# Design review: a nanobody against a DUF427 domain-containing protein

A phenylalanine near the C terminus marks this site on the DUF427 domain-containing protein from a Rhodospirillaceae bacterium. It sits in a β-strand and offers a binder both a ring to lean on and a backbone to pair with. The binder is a 119-residue nanobody (VHH). All structures and effects described here come from computation, not from experimental measurement.

Target sequence: MSNKSPGFERKPDYPLSISKADGRVQVMYRGEKLAESTRALRMTESTYDPVFYIPKGDVRLELLEATDHSTHCPFKGDASYWSIASGGATAVNAVWAYETPYDEVAEITGALAFYASKVDAIEFDAN

Starting nanobody: QVQLVESGGGLVQAGGSLRLSCGASGTDDIPYRMGWYRQASGKQRELVASIYSDGGTNYADSVKGRFTISRDNAKNTVYLQMNSLKPEDTAVYYCKASLKRGNYYQIYWGQGTQVTVSS

The two are predicted to dock like this:
């Protein structure tokens, strides 16, 4: 059973690529390291800045609270969202993932991405 | 391309001083964070000192009171003043800088400079 993207069906040349980041990604929020991974994926898409997708096992999930917010992308599928709740502060819907992405981007299934504007820093140390 | 160049390493007697410099070239951006790491033979690389663009500093416990980090944002240069040097300070010292690239910070490393403290 296929889960094909309607977006890629209509526009097969849509610029989107996924690769191993090949390095260490760290995400910092209010003095805490929310994530640290050598297994992150890097997505480049259209004219957007690159996005790191981090496996859930490399993220401090206890600092995240799922929300009822959702968005849809015709190329990636439905995104679920989490807020960051740490140090008495909340960054609302600061984290997203595609739990059931379209086949064309299946590599990012369940991996978490962070809005740079809602964390202190996303740092990348390339191998 | 961004390039970090260290200088100031060398051989010094215990109790002596050295001043390390690291200049960042190939960018007009002020690095968010610059710092020094060291790696002694057979050991893991460890943080020595770091400094943020706003002047905030962090030091390893083993160097507090002996080493001072500073930076000159106009020159994109970080300095490490190392006083009261001990043989256990012997290591290759690496400069590190964190520069903004769109929505994340790219880490850059220097090639390292050897510091040897003889007893």
């Amino acid at each position: 059973m296929s889960n094909k993207s309607p977006g890629f069906e209509r526009k097969p040349d849509y610029p989107l690529s996924i690769s191993k980041a090949d390095g260490r990604v760290q995400v910092m929020y209010r003095g805490e390291k929310l994530a640290e991974s050598t297994r992150a994926l890097r997505m480049t898409e259209s004219t957007y800045d690159p996005v790191f997708y981090i496996p859930k096992g490399d993220v401090r999930l206890e600092l995240l609270e799922a929300t009822d917010h959702s968005t849809h992308c015709p190329f990636k599928g439905d995104a679920s969202y989490w807020s960051i709740a740490s140090g008495g502060a909340t960054a609302v819907n600061a984290v997203w993932a595609y739990e059931t992405p379209y086949d064309e981007v299946a590599e990012i299934t369940g991996a978490l991405a962070f809005y740079a504007s809602k964390v202190d820093a996303i740092e990348f140390d390339a191998n | 391309q961004v390039q970090l160049v260290e200088s100031g390493g060398g051989l010094v007697q215990a109790g002596g001083s050295l001043r390390l410099s690291c200049g960042a070239s190939g960018t007009d951006d002020i690095p968010y964070r610059m710092g020094w790491y060291r790696q002694a033979s057979g050991k893991q690389r460890e943080l020595v000192a770091s400094i943020y663009s706003d002047g905030g500093t962090n030091y390893a416990d083993s160097v507090k009171g002996r080493f001072t980090i500073s930076r000159d944002n106009a020159k994109n240069t970080v300095y490490l003043q190392m006083n009261s040097l001990k043989p256990e300070d012997t290591a290759v010292y690496y400069c590190k800088a964190s520069l903004k690239r769109g929505n994340y910070y790219q880490i850059y490393w220097g090639q390292g400079t050897q510091v040897t403290v003889s007893s």

Numbering runs sequentially along each chain and follows no antibody scheme. Residues belong to the binder unless they are marked as the target's.

In the starting design, which is the first lead, CDR3 lies along the target strand. The backbone of Tyr105 pairs with target Ile122 and Phe124, and that of Ile107 with target Phe124. Gln106 also hydrogen-bonds to the backbone of that phenylalanine. Tyr104 rests against target Phe52, Ile122 and Phe124 and hydrogen-bonds to target Arg42. At one end, Asn103 meets the target loop at Asp49 and Pro50. At the other, framework Trp109 hydrogen-bonds to target Asp125.

## CDR3 around target Phe124

The p.Gln106Glu substitution sharply reduces predicted affinity for the target. Glutamate still lies against target Phe124 but loses the hydrogen bond to its backbone. A likely reason is that the glutamine amide can donate a hydrogen bond, whereas a carboxylate of the same shape cannot. Tyr104 also loses its bond to target Arg42 and Tyr105 its contact with target Glu123, while Asn103 picks up target Ala116.

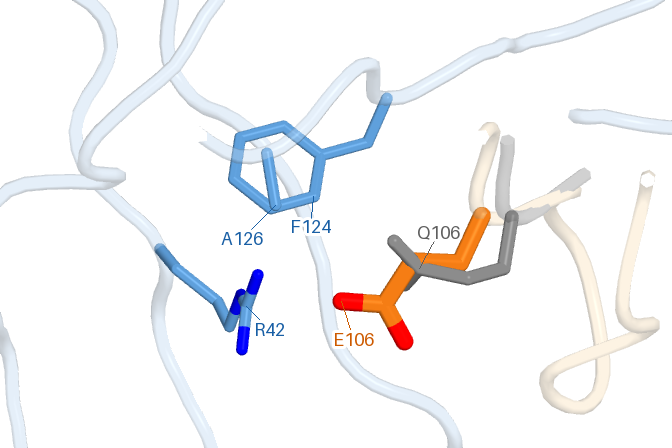
The p.Gln106Glu substitution, with the old side chain in gray, the new one in orange, and target Arg42, Phe124 and Ala126 in blue. Only one of the repeated predictions is pictured each time, with dashes for its possible hydrogen bonds; the text counts only contacts that most of the models share.

Within the binder, the p.Asn103Lys/p.Gln106Trp/p.Ile107Asn change greatly decreases computed affinity. The nanobody settles into a different position. Lys103 leaves the target loop for target Ala116, Val119, Asp120 and Ile122, while Arg101 forms a salt bridge with target Asp49. Asn107 extends the backbone pairing to target Ala126 and bonds to target Asp125, but gives up isoleucine's packing against target Glu123 and Phe124. Trp106 lacks glutamine's hydrogen bond, and Tyr104 parts from target Arg42 and Phe124. The new contacts apparently do not replace the old ones, although no single substitution can be blamed.

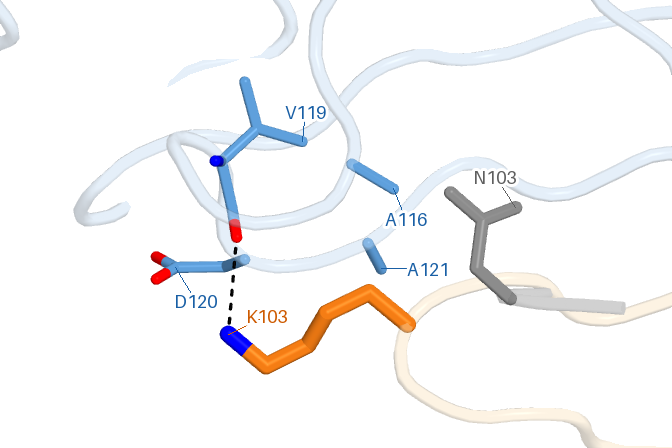
The p.Asn103Lys substitution near target Ala116, Val119, Asp120 and Ala121, with the old binder laid onto the new pose.

If p.Ser98Val/p.Tyr104His is introduced into CDR3, binding is predicted to weaken severely. The variant cannot be placed reliably on the target, so only the old contacts offer guidance. Ser98 merely grazes target Glu123, whereas Tyr104 covers the hydrophobic patch of target Phe52, Ile122 and Phe124. A smaller, more polar histidine may cover that patch poorly, but its effect cannot be separated from that of the valine.

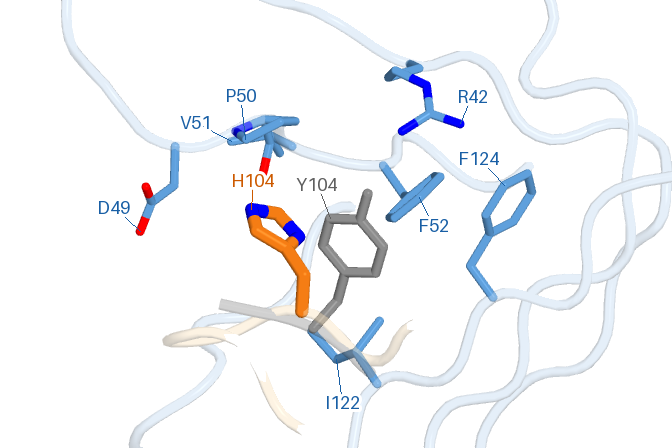
The p.Tyr104His substitution laid onto the earlier design's pose, among target residues including Arg42, Phe52, Ile122 and Phe124.

## CDR1 and CDR3 along the target strand

With p.Tyr32Arg/p.Lys100Arg/p.Ile107Val applied, predicted binding is enhanced. In CDR1, Tyr32 only brushes target Glu123, while Arg32 forms a salt bridge with it and rests against target Ala121. In CDR3, position 100 makes no lasting contact as either lysine or arginine. Val107 keeps the backbone pairing and the packing against target Phe124 and Asp125, though not against target Glu123. The new charge pair is a plausible source of the gain, but it is not tested alone. This variant becomes the current lead, and all three substitutions carry forward.

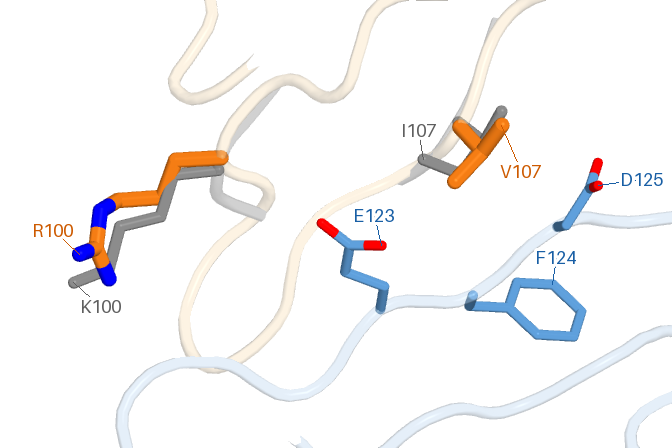
The p.Ile107Val and p.Lys100Arg substitutions, shown with target Glu123, Phe124 and Asp125.

The p.Ser98His/p.Asn103Lys variant is expected to bind far less tightly than the current lead. No dependable bound arrangement emerges. In the lead, Ser98 now hydrogen-bonds to target Glu123, and Asn103 touches target Asp49 while bonding to the backbone of target Pro50. Both are short polar residues, and larger replacements may be unable to hold the same geometry.

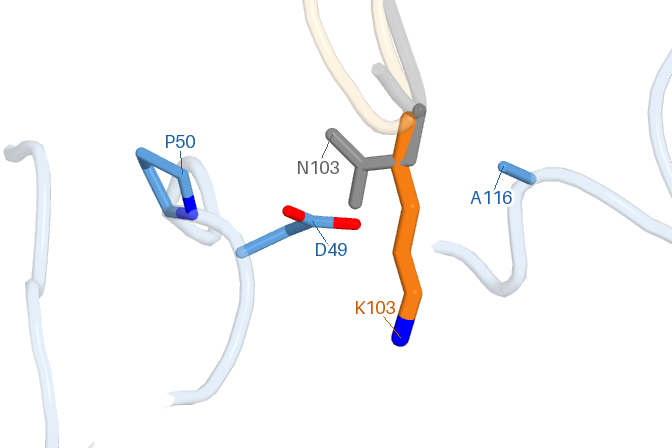
The p.Asn103Lys substitution beside target Asp49, Pro50 and Ala116.

Under p.Arg32Asp/p.Val107Thr, the interface is predicted to become much weaker. The binder's placement is uncertain, so any explanation rests on the lead. Aspartate puts a negative charge where Arg32 pairs with target Glu123, which probably turns attraction into repulsion. Threonine keeps valine's shape but brings a hydroxyl to the surface that meets target Phe124 and Asp125. Either could contribute.

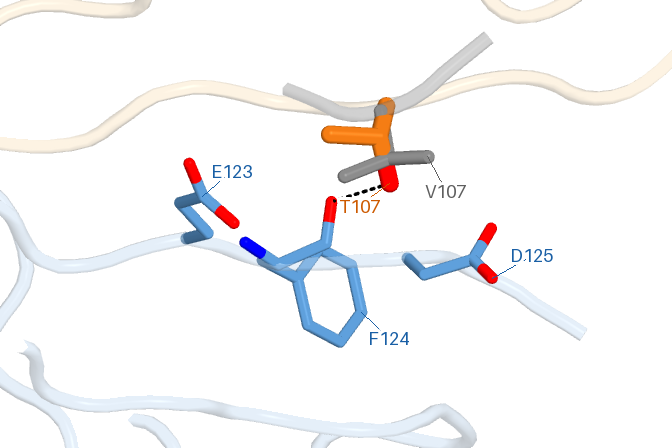
The p.Val107Thr substitution beside target Glu123, Phe124 and Asp125.

The p.Val107Pro substitution greatly reduces modelled affinity. No trustworthy complex results, but the chemistry suggests a cause. Val107 pairs with target Phe124 through its backbone, and proline has no amide hydrogen to donate. Its ring also restricts the backbone in a way that suits strand pairing poorly.

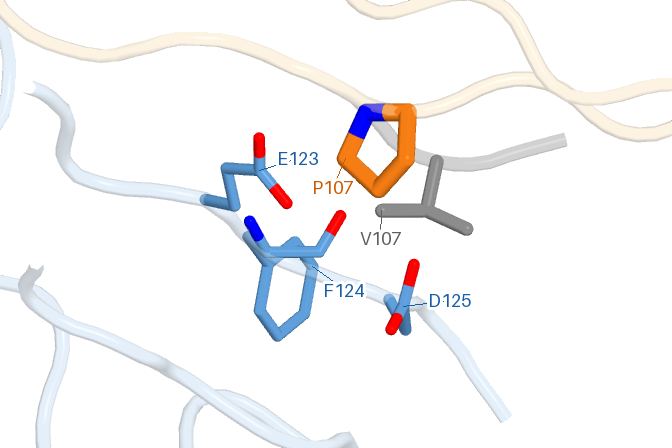
The p.Val107Pro substitution, shown with target Glu123, Phe124 and Asp125.

## The middle of the CDR3 contact

The p.Tyr104Ile/p.Gln106Val change decreases the binder's predicted affinity. Ile104 retains target Phe52 and Ile122 but no longer reaches target Phe124 or bonds to target Arg42. Val106 only skims target Phe124, and its side chain cannot hydrogen-bond. Nearby, Asn103 trades its bond to target Pro50 for contact with target Ala116. Together, these smaller hydrophobic residues seem to preserve only part of the fit.

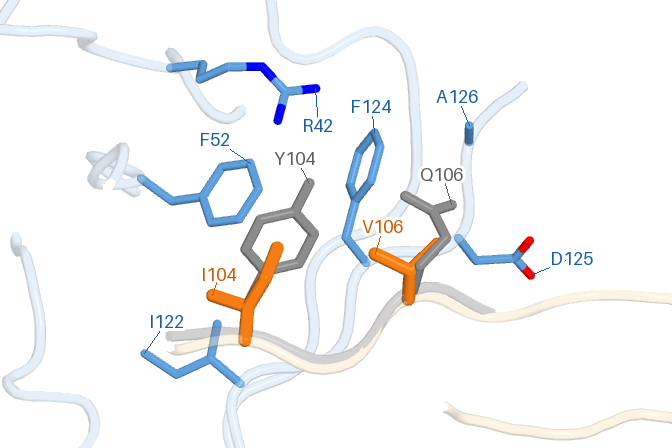
The p.Tyr104Ile and p.Gln106Val substitutions, with target residues including Arg42, Phe52, Ile122 and Phe124.

If p.Tyr105Phe is introduced, binding is expected to stay about the same. Phenylalanine lies against target Ala121 and Glu123 and pairs with the backbone of target Ile122 and Phe124, just as tyrosine does, so the hydroxyl appears dispensable. A salt bridge that the lead makes between Arg33 and target Glu123 disappears at no evident cost. The current lead keeps Tyr105.

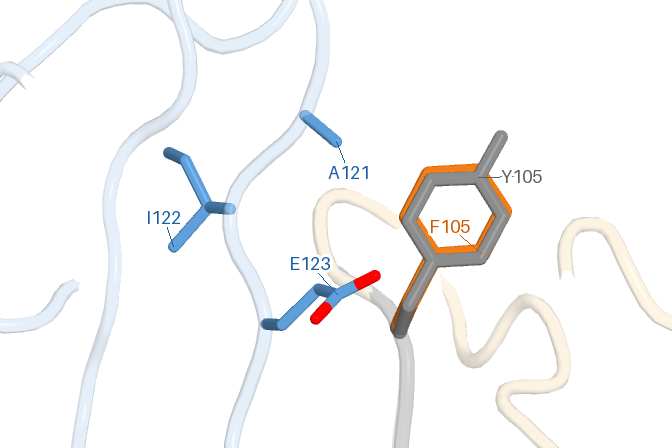
The p.Tyr105Phe substitution beside target Ala121, Ile122 and Glu123.

With p.Gln106Tyr applied, computed binding is reduced. The ring rests on target Phe124, but glutamine's bond to that residue's backbone is gone. The neighbours also rearrange: Tyr104 bonds to the backbone of target Pro50 in place of target Arg42, and Asn103 moves its hydrogen bond from target Pro50 to target Asp49 while touching target Ala116. As with glutamate, packing at position 106 does not seem to make up for the missing amide.

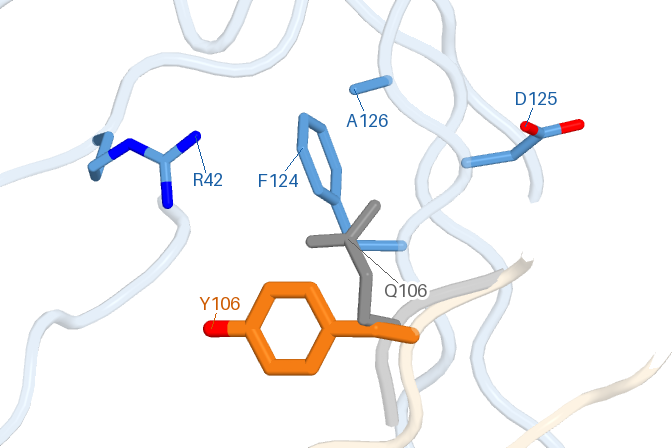
The p.Gln106Tyr substitution, shown with target Arg42, Phe124, Asp125 and Ala126.

## The target loop at Asp49 and Pro50

The p.Asn103Tyr variant is predicted to bind much less tightly than the current lead. Tyrosine spreads across target Asp49, Pro50, Val51, Phe52, Ala116 and Ile122, and bonds to the backbone of target Phe114 in place of target Pro50. These broader contacts do not explain the loss. The ring may be too bulky to sit comfortably, or the original hydrogen bond may be worth more than the added packing.

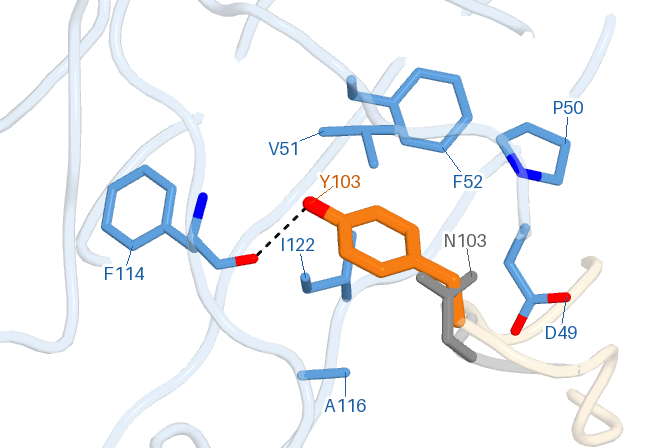
The p.Asn103Tyr substitution among target residues including Asp49, Pro50, Phe52, Phe114 and Ala116.

Under p.Arg33His/p.Ser98Asn/p.Asn103Ile, the modelled interface becomes far weaker. His33 loses the salt bridge to target Glu123, and neighbouring Arg32 lets go of target Glu123 and Ala121, although Asn98 preserves serine's hydrogen bond to the glutamate. Ile103 touches target Asp49 and Ala116 without bonding to target Pro50, and Tyr104 loses target Arg42. With both CDR1 and CDR3 disturbed, the cost cannot be assigned to one substitution.

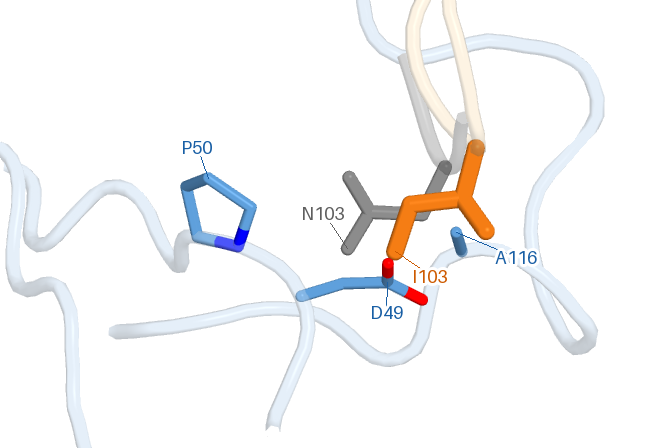
The p.Asn103Ile substitution beside target Asp49, Pro50 and Ala116.

The p.Asn103Trp substitution strongly reduces predicted affinity. Tryptophan covers the same target surface as tyrosine does at this position, but makes no hydrogen bond, and the bond from Tyr104 to target Arg42 is also lost. Both aromatic residues fare badly as single substitutions, which suggests that a compact amide directed at the backbone of target Pro50 suits this spot better than a large ring.

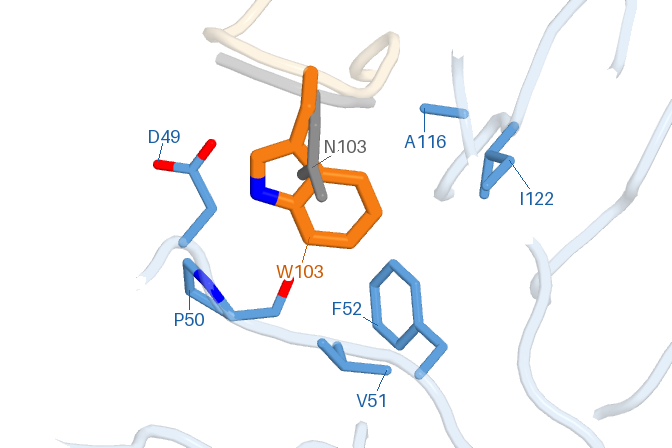
The p.Asn103Trp substitution among target Asp49, Pro50, Val51, Phe52, Ala116 and Ile122.

Within the binder, the p.Arg32Gln/p.Asn103Gln/p.Tyr104Phe change steeply decreases expected affinity. Gln32 has neither arginine's charge nor any persistent target contact. The longer Gln103 bonds to target Asp49 in place of the target Pro50 backbone. Phe104 keeps the hydrophobic patch and adds target Pro50, but has no hydroxyl for target Arg42. Val107 regains contact with target Glu123. Each substitution looks mild, yet each removes a polar interaction of the lead, and those losses may add up.

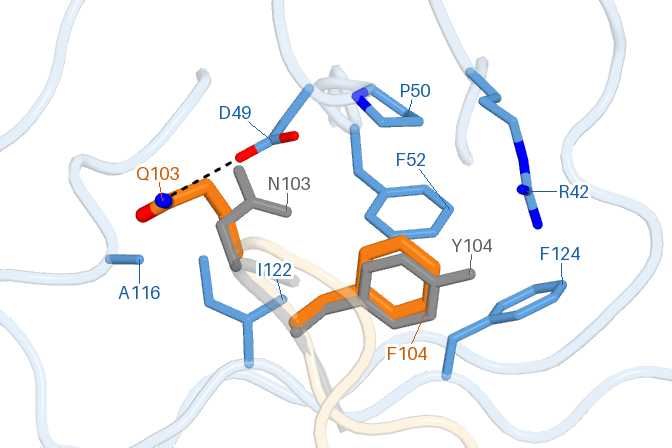
The p.Tyr104Phe and p.Asn103Gln substitutions, with target residues including Arg42, Asp49, Pro50, Phe52 and Phe124.

## The CDR1 flank and the surrounding loops

If p.Arg33Ile is introduced into CDR1, binding is predicted to improve. Isoleucine lies against target Glu123 where arginine forms a salt bridge, and the surrounding charges change partners. Lys96 now pairs with target Glu123, and Ser98 packs against it. Arg32 leaves target Glu123 and Ala121 to hydrogen-bond with the backbone of target Asp120. One reading is that the earlier lead crowds more positive charge around one glutamate than it can use. This variant becomes the current lead.

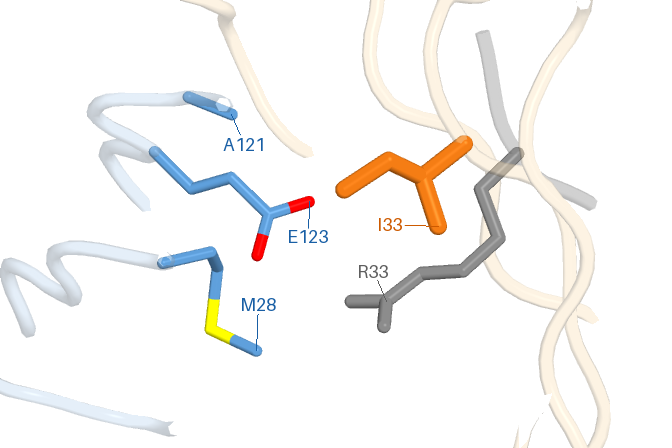
The p.Arg33Ile substitution, shown with target Met28, Ala121 and Glu123.

With p.Ser53Asp/p.Gly56Ile applied, modelled binding is enhanced. Neither CDR2 position holds a contact with the target before or after, so direct contacts do not explain the gain. Elsewhere, Arg32 adds a salt bridge with target Asp120, while Ile33 eases away from target Glu123. An indirect effect on the position of CDR1 is possible, and neither substitution can be credited alone. Both carry forward into the current lead.

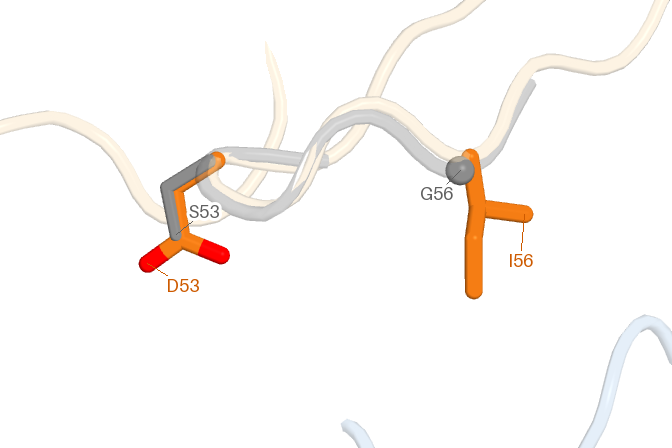
The p.Ser53Asp and p.Gly56Ile substitutions, with no target residue near enough to be drawn.

The p.Arg32Lys/p.Tyr104Gln/p.Gln106Ser variant is computed to bind far less tightly than the current lead. Its position on the target is unresolved. Lysine keeps the charge but may not reproduce arginine's hold on both the backbone and the side chain of target Asp120. Gln104 removes the ring from the hydrophobic patch, and Ser106 is probably too short to reach the backbone of target Phe124. Their separate contributions are unknown.

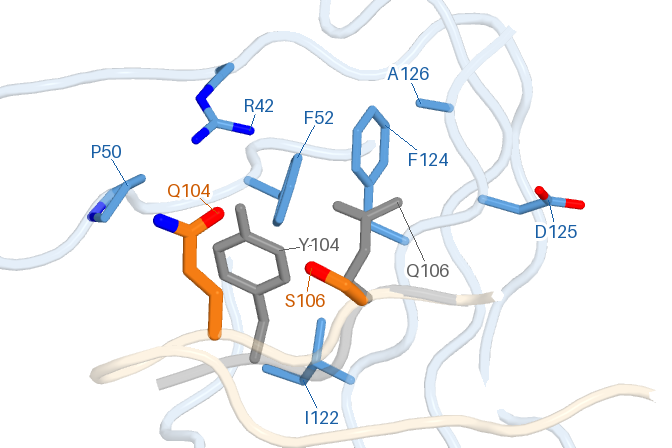
The p.Tyr104Gln and p.Gln106Ser substitutions laid onto the earlier design's pose, with target residues including Arg42, Phe52, Ile122 and Phe124.

Under p.Ile33Tyr, the interface is expected to become much weaker. Ile33 makes only glancing contact with target Ala121 and Glu123, and tyrosine makes none that persists. The larger changes are in its neighbours: Arg32 loses its hydrogen bond and salt bridge to target Asp120, and Ser98 no longer packs against target Glu123. Position 33 therefore seems to matter mainly through how it lets nearby side chains meet the target.

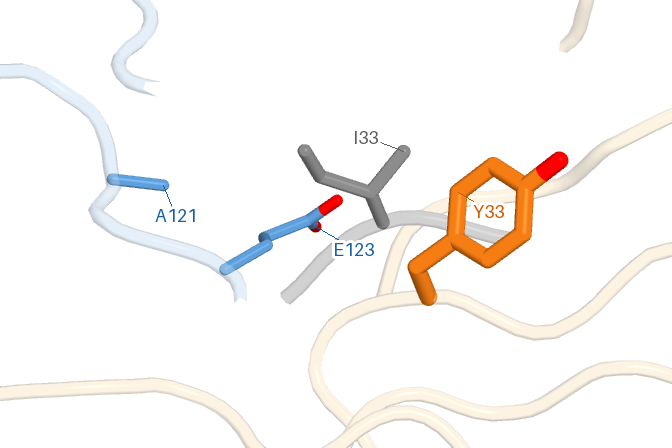
The p.Ile33Tyr substitution, shown with target Ala121 and Glu123.

## The whole interface

The best design overall is p.Tyr32Arg/p.Arg33Ile/p.Ser53Asp/p.Gly56Ile/p.Lys100Arg/p.Ile107Val. It is predicted to bind far better than the starting nanobody, and its interface is modelled with confidence.

Final nanobody: QVQLVESGGGLVQAGGSLRLSCGASGTDDIPRIMGWYRQASGKQRELVASIYDDGITNYADSVKGRFTISRDNAKNTVYLQMNSLKPEDTAVYYCKASLRRGNYYQVYWGQGTQVTVSS

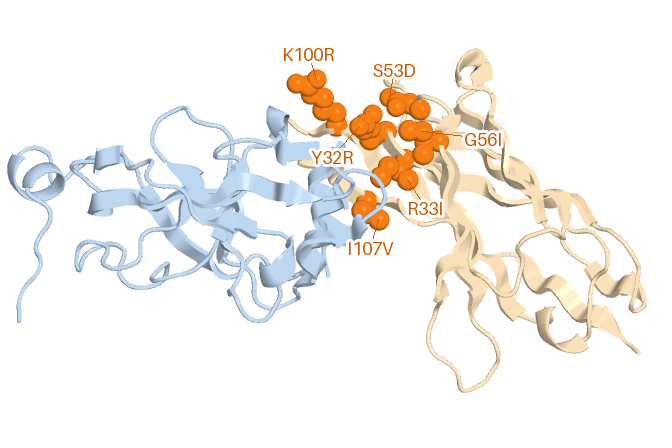
The whole final complex, with the target in pale blue, the binder in pale orange, and the side chains that differ from the start as orange spheres.

The predictions favor a CDR3 that pairs with the target strand at Ile122 and Phe124 through the backbones of positions 105 and 107. Tyrosine and phenylalanine serve about equally at 105, and a branched hydrophobic residue, valine in the best design, suits 107. Tyrosine is preferred at 104 to cover target Phe52, Ile122 and Phe124. Its bond to target Arg42 is absent from the best design and so appears optional. Amide side chains are favored on either side, with Asn103 bonding to the backbone of target Pro50 and Gln106 to that of target Phe124. Trp109, which is never varied, holds target Asp125.

Beside the strand, the predictions favor a separate positive partner for each of the nearby acids: Arg32 for target Asp120, and Lys96, supported by the small Ser98, for target Glu123. Isoleucine is the best residue tried at 33. Asp53 and Ile56 are worth keeping as a pair, although their role is unexplained.

The clearest things to avoid, each tested alone, are proline at 107, tyrosine or tryptophan at 103, glutamate or tyrosine at 106, and tyrosine at 33. Combined variants also argue, less directly, against replacing Arg32, Ser98 or Tyr104. On this target, the predictions favor keeping the hydrogen bonds to its backbone over trading them for broader side-chain contact.